The target is the Mor transcription activator domain-containing protein from the Pseudomonas syringae group.

Target sequence: MADIDFYTLFSGLPDRDDDRFSQIERFYLVHRHALLCTLPWLAAELAENDGILTMSCFIRRYGGSRLYINKSHQDFLKKIEIIISEKTHKQFITHVGASGSLDIPSAWGIFNAFRKVAIQQAITEDMPAQKIANCFGVTERHLRNLAHRELLKHTVS

Starting nanobody binder, numbered sequentially along the chain: QVQLQESGGGLVQAGGSLRLTCALSERTSSLYLLGWFRQPPGKEREFVASLNLDVDSTHYTDSVKGRFTISRDNAENTLYLQMNSLKTEDTAVYYCAAARGGGLYRPEDYDYWGQGTQVTVSS

All structures and outcomes here come from computation, not from experiment.

Trial 1. Could Y32L/D54F cost the binder some of its grip on the target?

Prediction: Yes, the modelled grip loosens, so the starting design remains the template, the best design so far. In it, Tyr32 of CDR1 rests against target Leu53, and Asp54 of CDR2 hydrogen-bonds to the backbone of target Ile52. Phenylalanine cannot make that bond, which may contribute, but the variant cannot be placed reliably on the target.

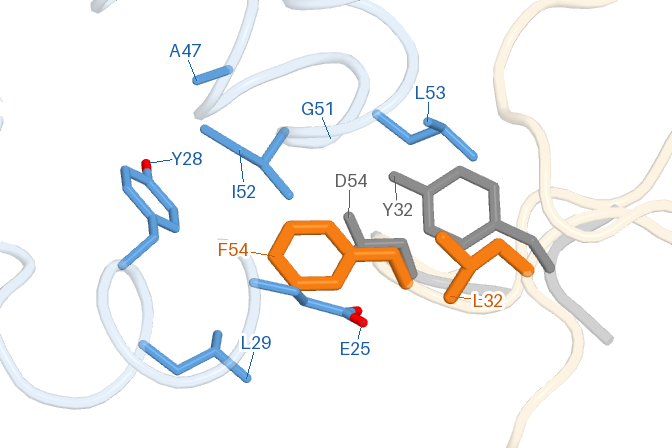
D54F and Y32L near target Ile52 and Leu53, with old side chains gray, new ones orange and target residues blue. Dashes in these pictures mark polar contacts in a single prediction; some don't hold up in repeat predictions, and the text doesn't count them.

Trial 2. What happens to affinity when V55Y/G103Y/Y105H is introduced?

Prediction: Computed affinity falls sharply. The template's Val55 touches target Asn49 and Asp50. In CDR3, the Gly103 backbone hydrogen-bonds to target Thr54 and Ile83, while Tyr105 bonds to target Gln74 and lies against Leu77, Lys78, Glu81 and Ile83. With three contact sites altered and the new arrangement uncertain, no single mutation can be blamed.

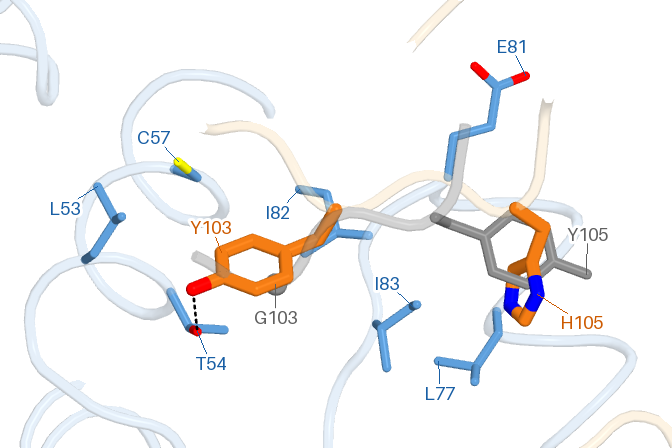
G103Y and Y105H with target Thr54, Leu77, Glu81 and Ile83.

Trial 3. True or false: the N52D/G103P variant would outperform the template in binding the target.

Prediction: False, it is expected to underperform badly, and no dependable binding geometry emerges. The template's Asn52 hydrogen-bonds to the backbone of target Asp50, so aspartate here may bring two negative charges together. Proline lacks an amide hydrogen and could disrupt the backbone bonding of binder position 103.

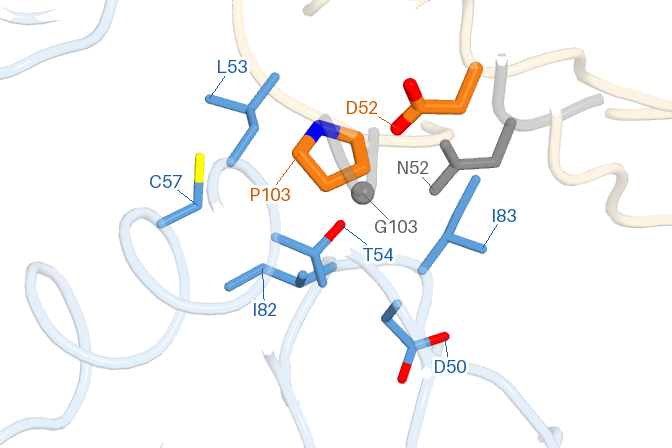
G103P and N52D with target Asp50, Thr54 and Ile83.

Trial 4. If N52S/G103D went into the binder, would the complex be more or less stable?

Prediction: Much less stable in the model, with the binder's placement unclear. Serine may be too short to replace Asn52 in bonding to target Asp50, and binder Asp103 could sit uncomfortably near target Glu81.

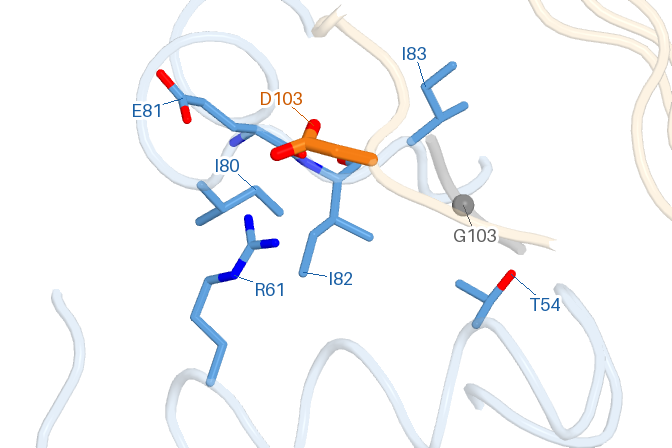
G103D laid onto the template's pose, near target Arg61, Glu81 and Ile83.

Trial 5. Is the effect of G102V on affinity positive, negative, or null?

Prediction: Null, as computed, so the template stays. Binder Gly102 only grazes target Leu53, Thr54 and Cys57, whereas valine settles against them. Binder Tyr32 also gains hydrogen bonds to the backbones of target Asp50 and Thr54. There seems to be room for a side chain, yet the added contacts bring no clear benefit.

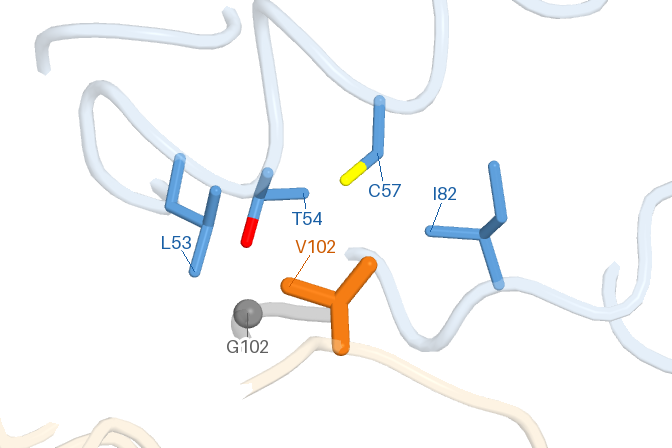
G102V with target Leu53, Thr54 and Cys57.

Trial 6. Could S57D/R100I weaken the binder's hold on the target?

Prediction: Yes, the predicted hold loosens greatly, leaving no trustworthy pose. Isoleucine cannot keep the salt bridge from binder Arg100 to target Asp17. That is a plausible cause, though the new charge at binder position 57, where serine has no lasting contact, may also matter.

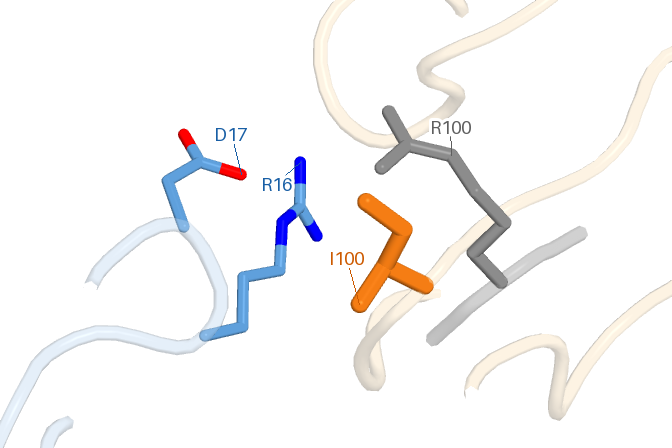
R100I with target Arg16 and Asp17.

Trial 7. How does affinity respond when S50Y/G102D enters the binder?

Prediction: Modelled affinity falls. The template's Ser50 just brushes target Ile83, and its Gly102 lies lightly beside target Leu53, Thr54 and Cys57. A bulky tyrosine might crowd the interface, but the variant's geometry is unresolved and this pair does not separate the two effects.

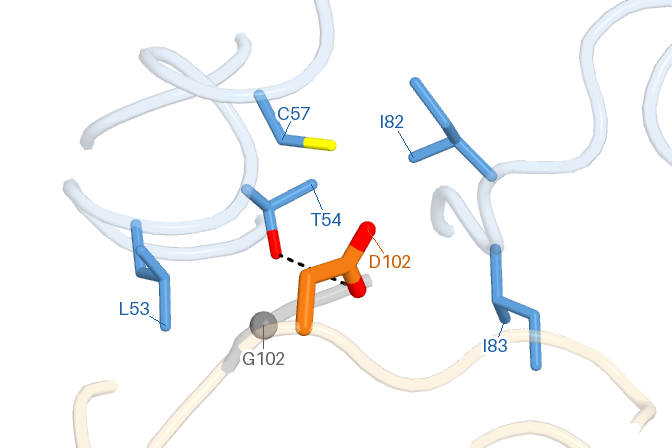
G102D near target Leu53, Thr54, Cys57 and Ile83.

Trial 8. True or false: G103M would bind the target better than the template does.

Prediction: False, the two are predicted to tie, and glycine stays. Methionine gives up the backbone hydrogen bonds to target Thr54 and Ile83 and instead leans on target Arg61 and Glu81. The new packing may roughly repay the lost bonds.

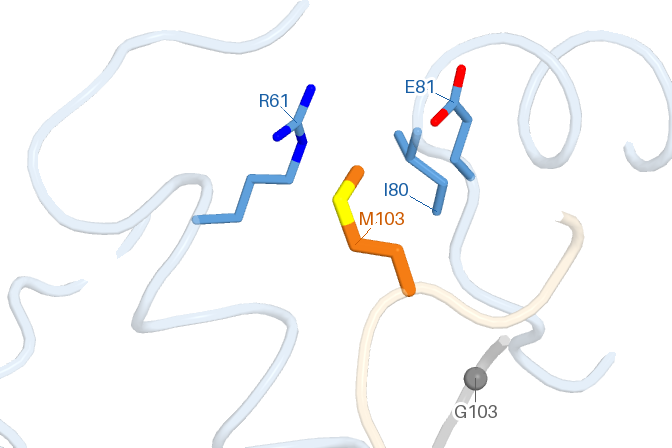
G103M with target Arg61 and Glu81, the old binder laid onto the new pose.

Trial 9. With V55L/G101K in the binder, would the complex be more or less stable?

Prediction: Less stable, by computation. The template's Val55 fits against target Asn49 and Asp50, and its Gly101 skims target Arg16. Leucine may fit less well, or lysine may be repelled by the arginine; the modelled complex is too uncertain to tell.

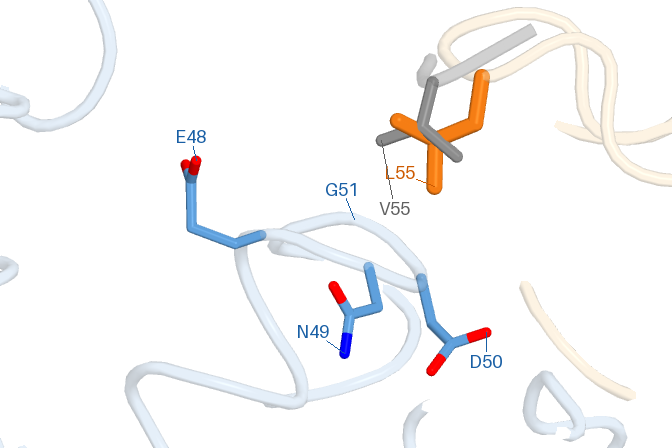
V55L with target Asn49 and Asp50.

Trial 10. Does G103A/L104F have a positive, negative, or null effect on affinity?

Prediction: Positive in the model, and this variant becomes the template. Binder Ala103 loses the bond to target Thr54 but keeps the backbone pairing with target Ile83 and adds packing against it. Where binder Leu104 hardly reaches Ile83, Phe104 rests on target Cys57. Both mutations plausibly improve the nonpolar fit, and neither can be credited alone.

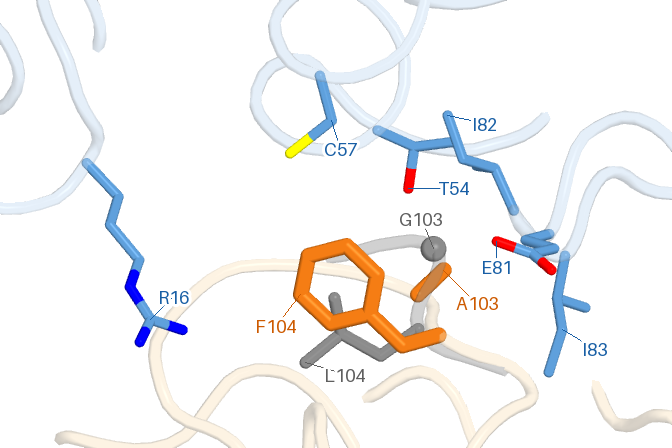
G103A and L104F with target Thr54, Cys57 and Ile83.

Trial 11. Could D54S/A103M/Y110I cost the binder some grip?

Prediction: No, the expected grip stays about as before, and the template is kept. Binder position 54 trades its bond to target Ile52 for a faint touch on Gly51. Met103 exchanges alanine's contacts with target Ile83 for packing on Cys57 and Ile82, and Ile110 loses tyrosine's marginal contact with target Ile83. Gains and losses may cancel.

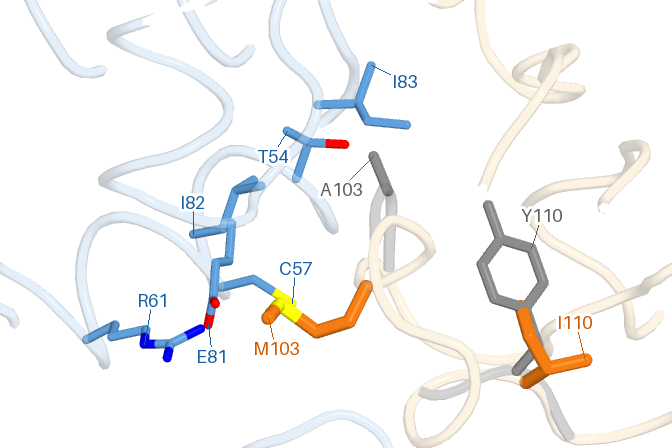
A103M and Y110I with target Cys57, Ile82 and Ile83.

Trial 12. What happens to affinity with Y32G/S50A/Y110F?

Prediction: Computed affinity falls. In this template, Tyr32 hydrogen-bonds to target Asp50 and Thr54 and presses against Leu53 and Thr54; glycine merely grazes target Arg16 and Leu53. Binder position 50 keeps its slight contact with target Ile83, while position 110 loses its own. Removing the ring and hydroxyl of Tyr32 is the likeliest cause, though it is not tested alone.

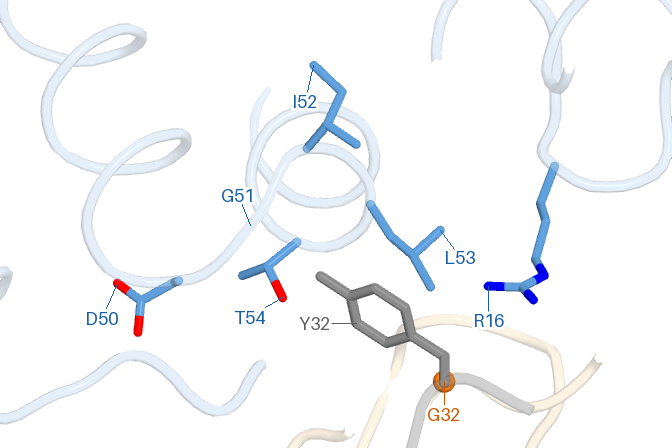
Y32G with target Asp50, Leu53 and Thr54.

Trial 13. True or false: G102D alone would outperform the template in binding.

Prediction: True, it is predicted to do better, and it becomes the template. Binder Asp102 turns glycine's light touch on target Cys57 into packing, and binder Phe104 gains contact with target Leu77 and Glu81. These gains apparently outweigh losing the binder's Arg100 salt bridge, its His59 packing on target Leu77 and its Arg106 packing on target Glu81. This casts suspicion on S50Y in trial 7, although the template there differs.

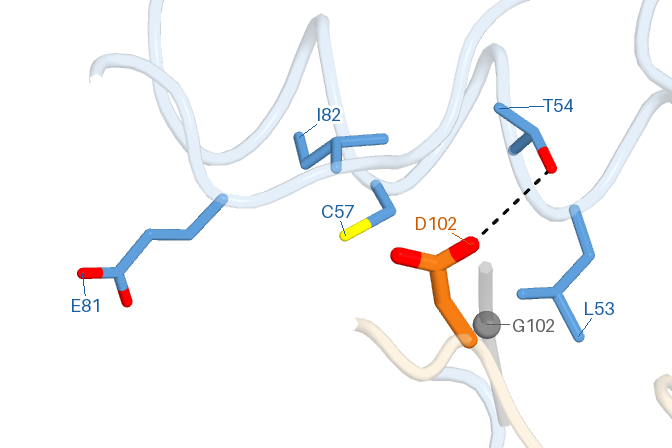
G102D with target Thr54, Cys57 and Glu81.

Trial 14. If A99L/D102G/Y105L went into the binder, would the complex be more or less stable?

Prediction: Far more stable, as modelled, so this becomes the template, with glycine back at 102. Binder Leu105 lies against both target Leu77 and Ile83, whereas the outgoing template's Tyr105 packs only against Ile83. Position 99 has no lasting target contact either way, and Gly102 eases off target Cys57.

The binder regains His59 packing on target Leu77, Asp62 packing on target Gln74 and the Arg100 bridge to target Asp17. Its Asp54 loses its hold on target Gly51 and Ile52, and its Phe104 leaves target Leu77. Leucine may suit the nonpolar patch better than tyrosine, but the gain belongs to the three mutations together.

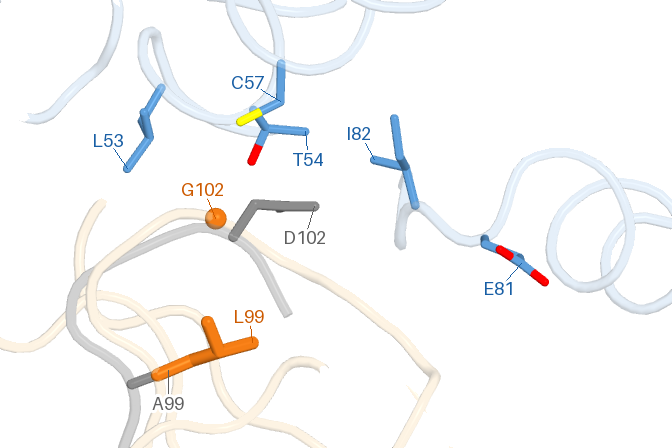
D102G and A99L with target Leu53, Thr54 and Cys57.

Trial 15. Is the effect of Y32R/S57F on affinity positive, negative, or null?

Prediction: Strongly negative, as computed. Binder Arg32 still touches target Leu53 and forms a salt bridge with target Glu25, but loses tyrosine's hydrogen bonds to target Asp50 and Thr54. Binder Asn52 also loses its bond to Asp50, and binder Asp54 ends up near the like-charged Glu25. Phe57 reaches target Ser85, which serine does not, and binder Tyr60 and Asp62 bond to target Gln74. These additions seem a poor exchange for the lost hydrogen bonds.

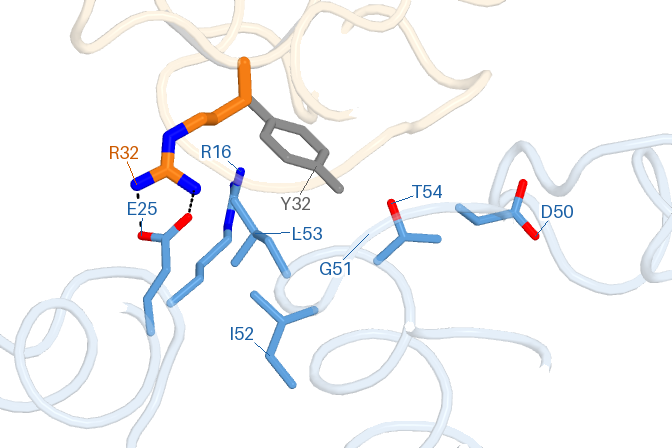
Y32R with target Glu25, Asp50, Leu53 and Thr54.

Trial 16. Could D54N/A103L loosen the binder's grip?

Prediction: Yes, the modelled grip loosens greatly. Binder position 54 skims target Gly51 and Ile52 with either residue. Leu103 loses alanine's backbone pairing with target Ile83 and lies against target Arg61 and Glu81, while binder Phe104 gains a backbone bond to Glu81 and packing on Ile83. The loop may have shifted unfavorably, but methionine loses the same pairing in trials 8 and 11 without clear harm, so the contacts do not fully explain the drop.

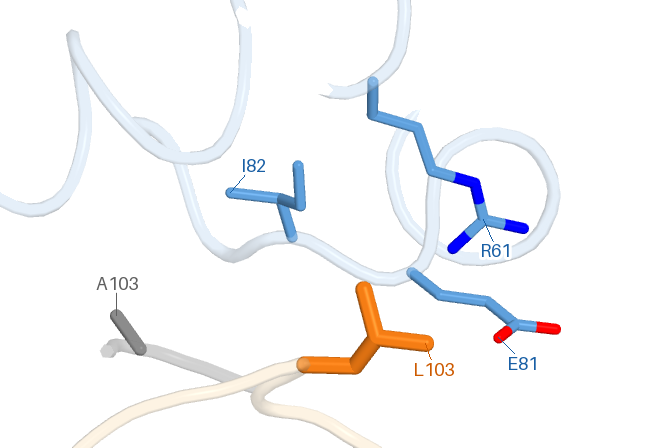
A103L with target Arg61, Glu81 and Ile82, the old binder laid onto the new pose.

The best design comes from trial 14. It carries A99L/G103A/L104F/Y105L and is predicted to bind far better than the start, with a confidently modelled interface.

Final sequence: QVQLQESGGGLVQAGGSLRLTCALSERTSSLYLLGWFRQPPGKEREFVASLNLDVDSTHYTDSVKGRFTISRDNAENTLYLQMNSLKTEDTAVYYCAALRGGAFLRPEDYDYWGQGTQVTVSS

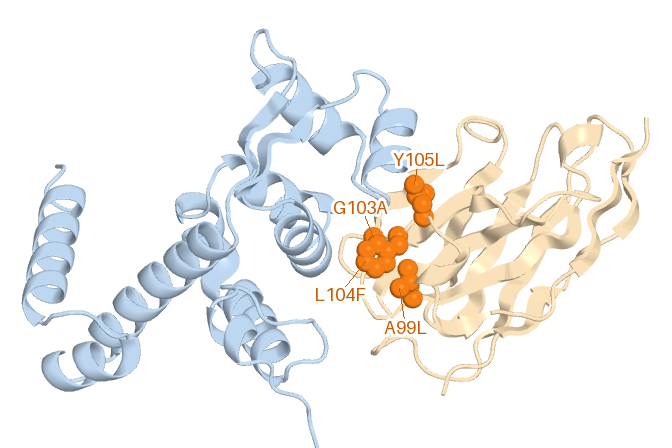
The final complex, with the target pale blue, the binder pale orange and side chains that differ from the start as orange spheres.

For this target, the predictions favor a nonpolar CDR3 stretch: a small Ala103 pairing with the backbone of target Ile83, an aromatic Phe104 on target Cys57 and Ile82, and an aliphatic Leu105 on target Leu77 and Ile83. Binder Phe47 and His59 help cover the same patch. Position 102 accepts glycine, valine or aspartate depending on context, and the role of Leu99 is unexplained.

They also favor keeping binder Tyr32 and Asn52 to hydrogen-bond with the target stretch from Asp50 to Thr54, with binder Val55 packed alongside. Positive side chains complete the interface, with binder Arg100, Arg106 and Lys65 meeting target Asp17, Glu81 and Glu86, respectively. The predictions disfavor variants that replace Tyr32, Asn52, Val55 or Arg100, or put tyrosine, proline, aspartate or leucine at 103, though each of these warnings rests on mutations made in combination.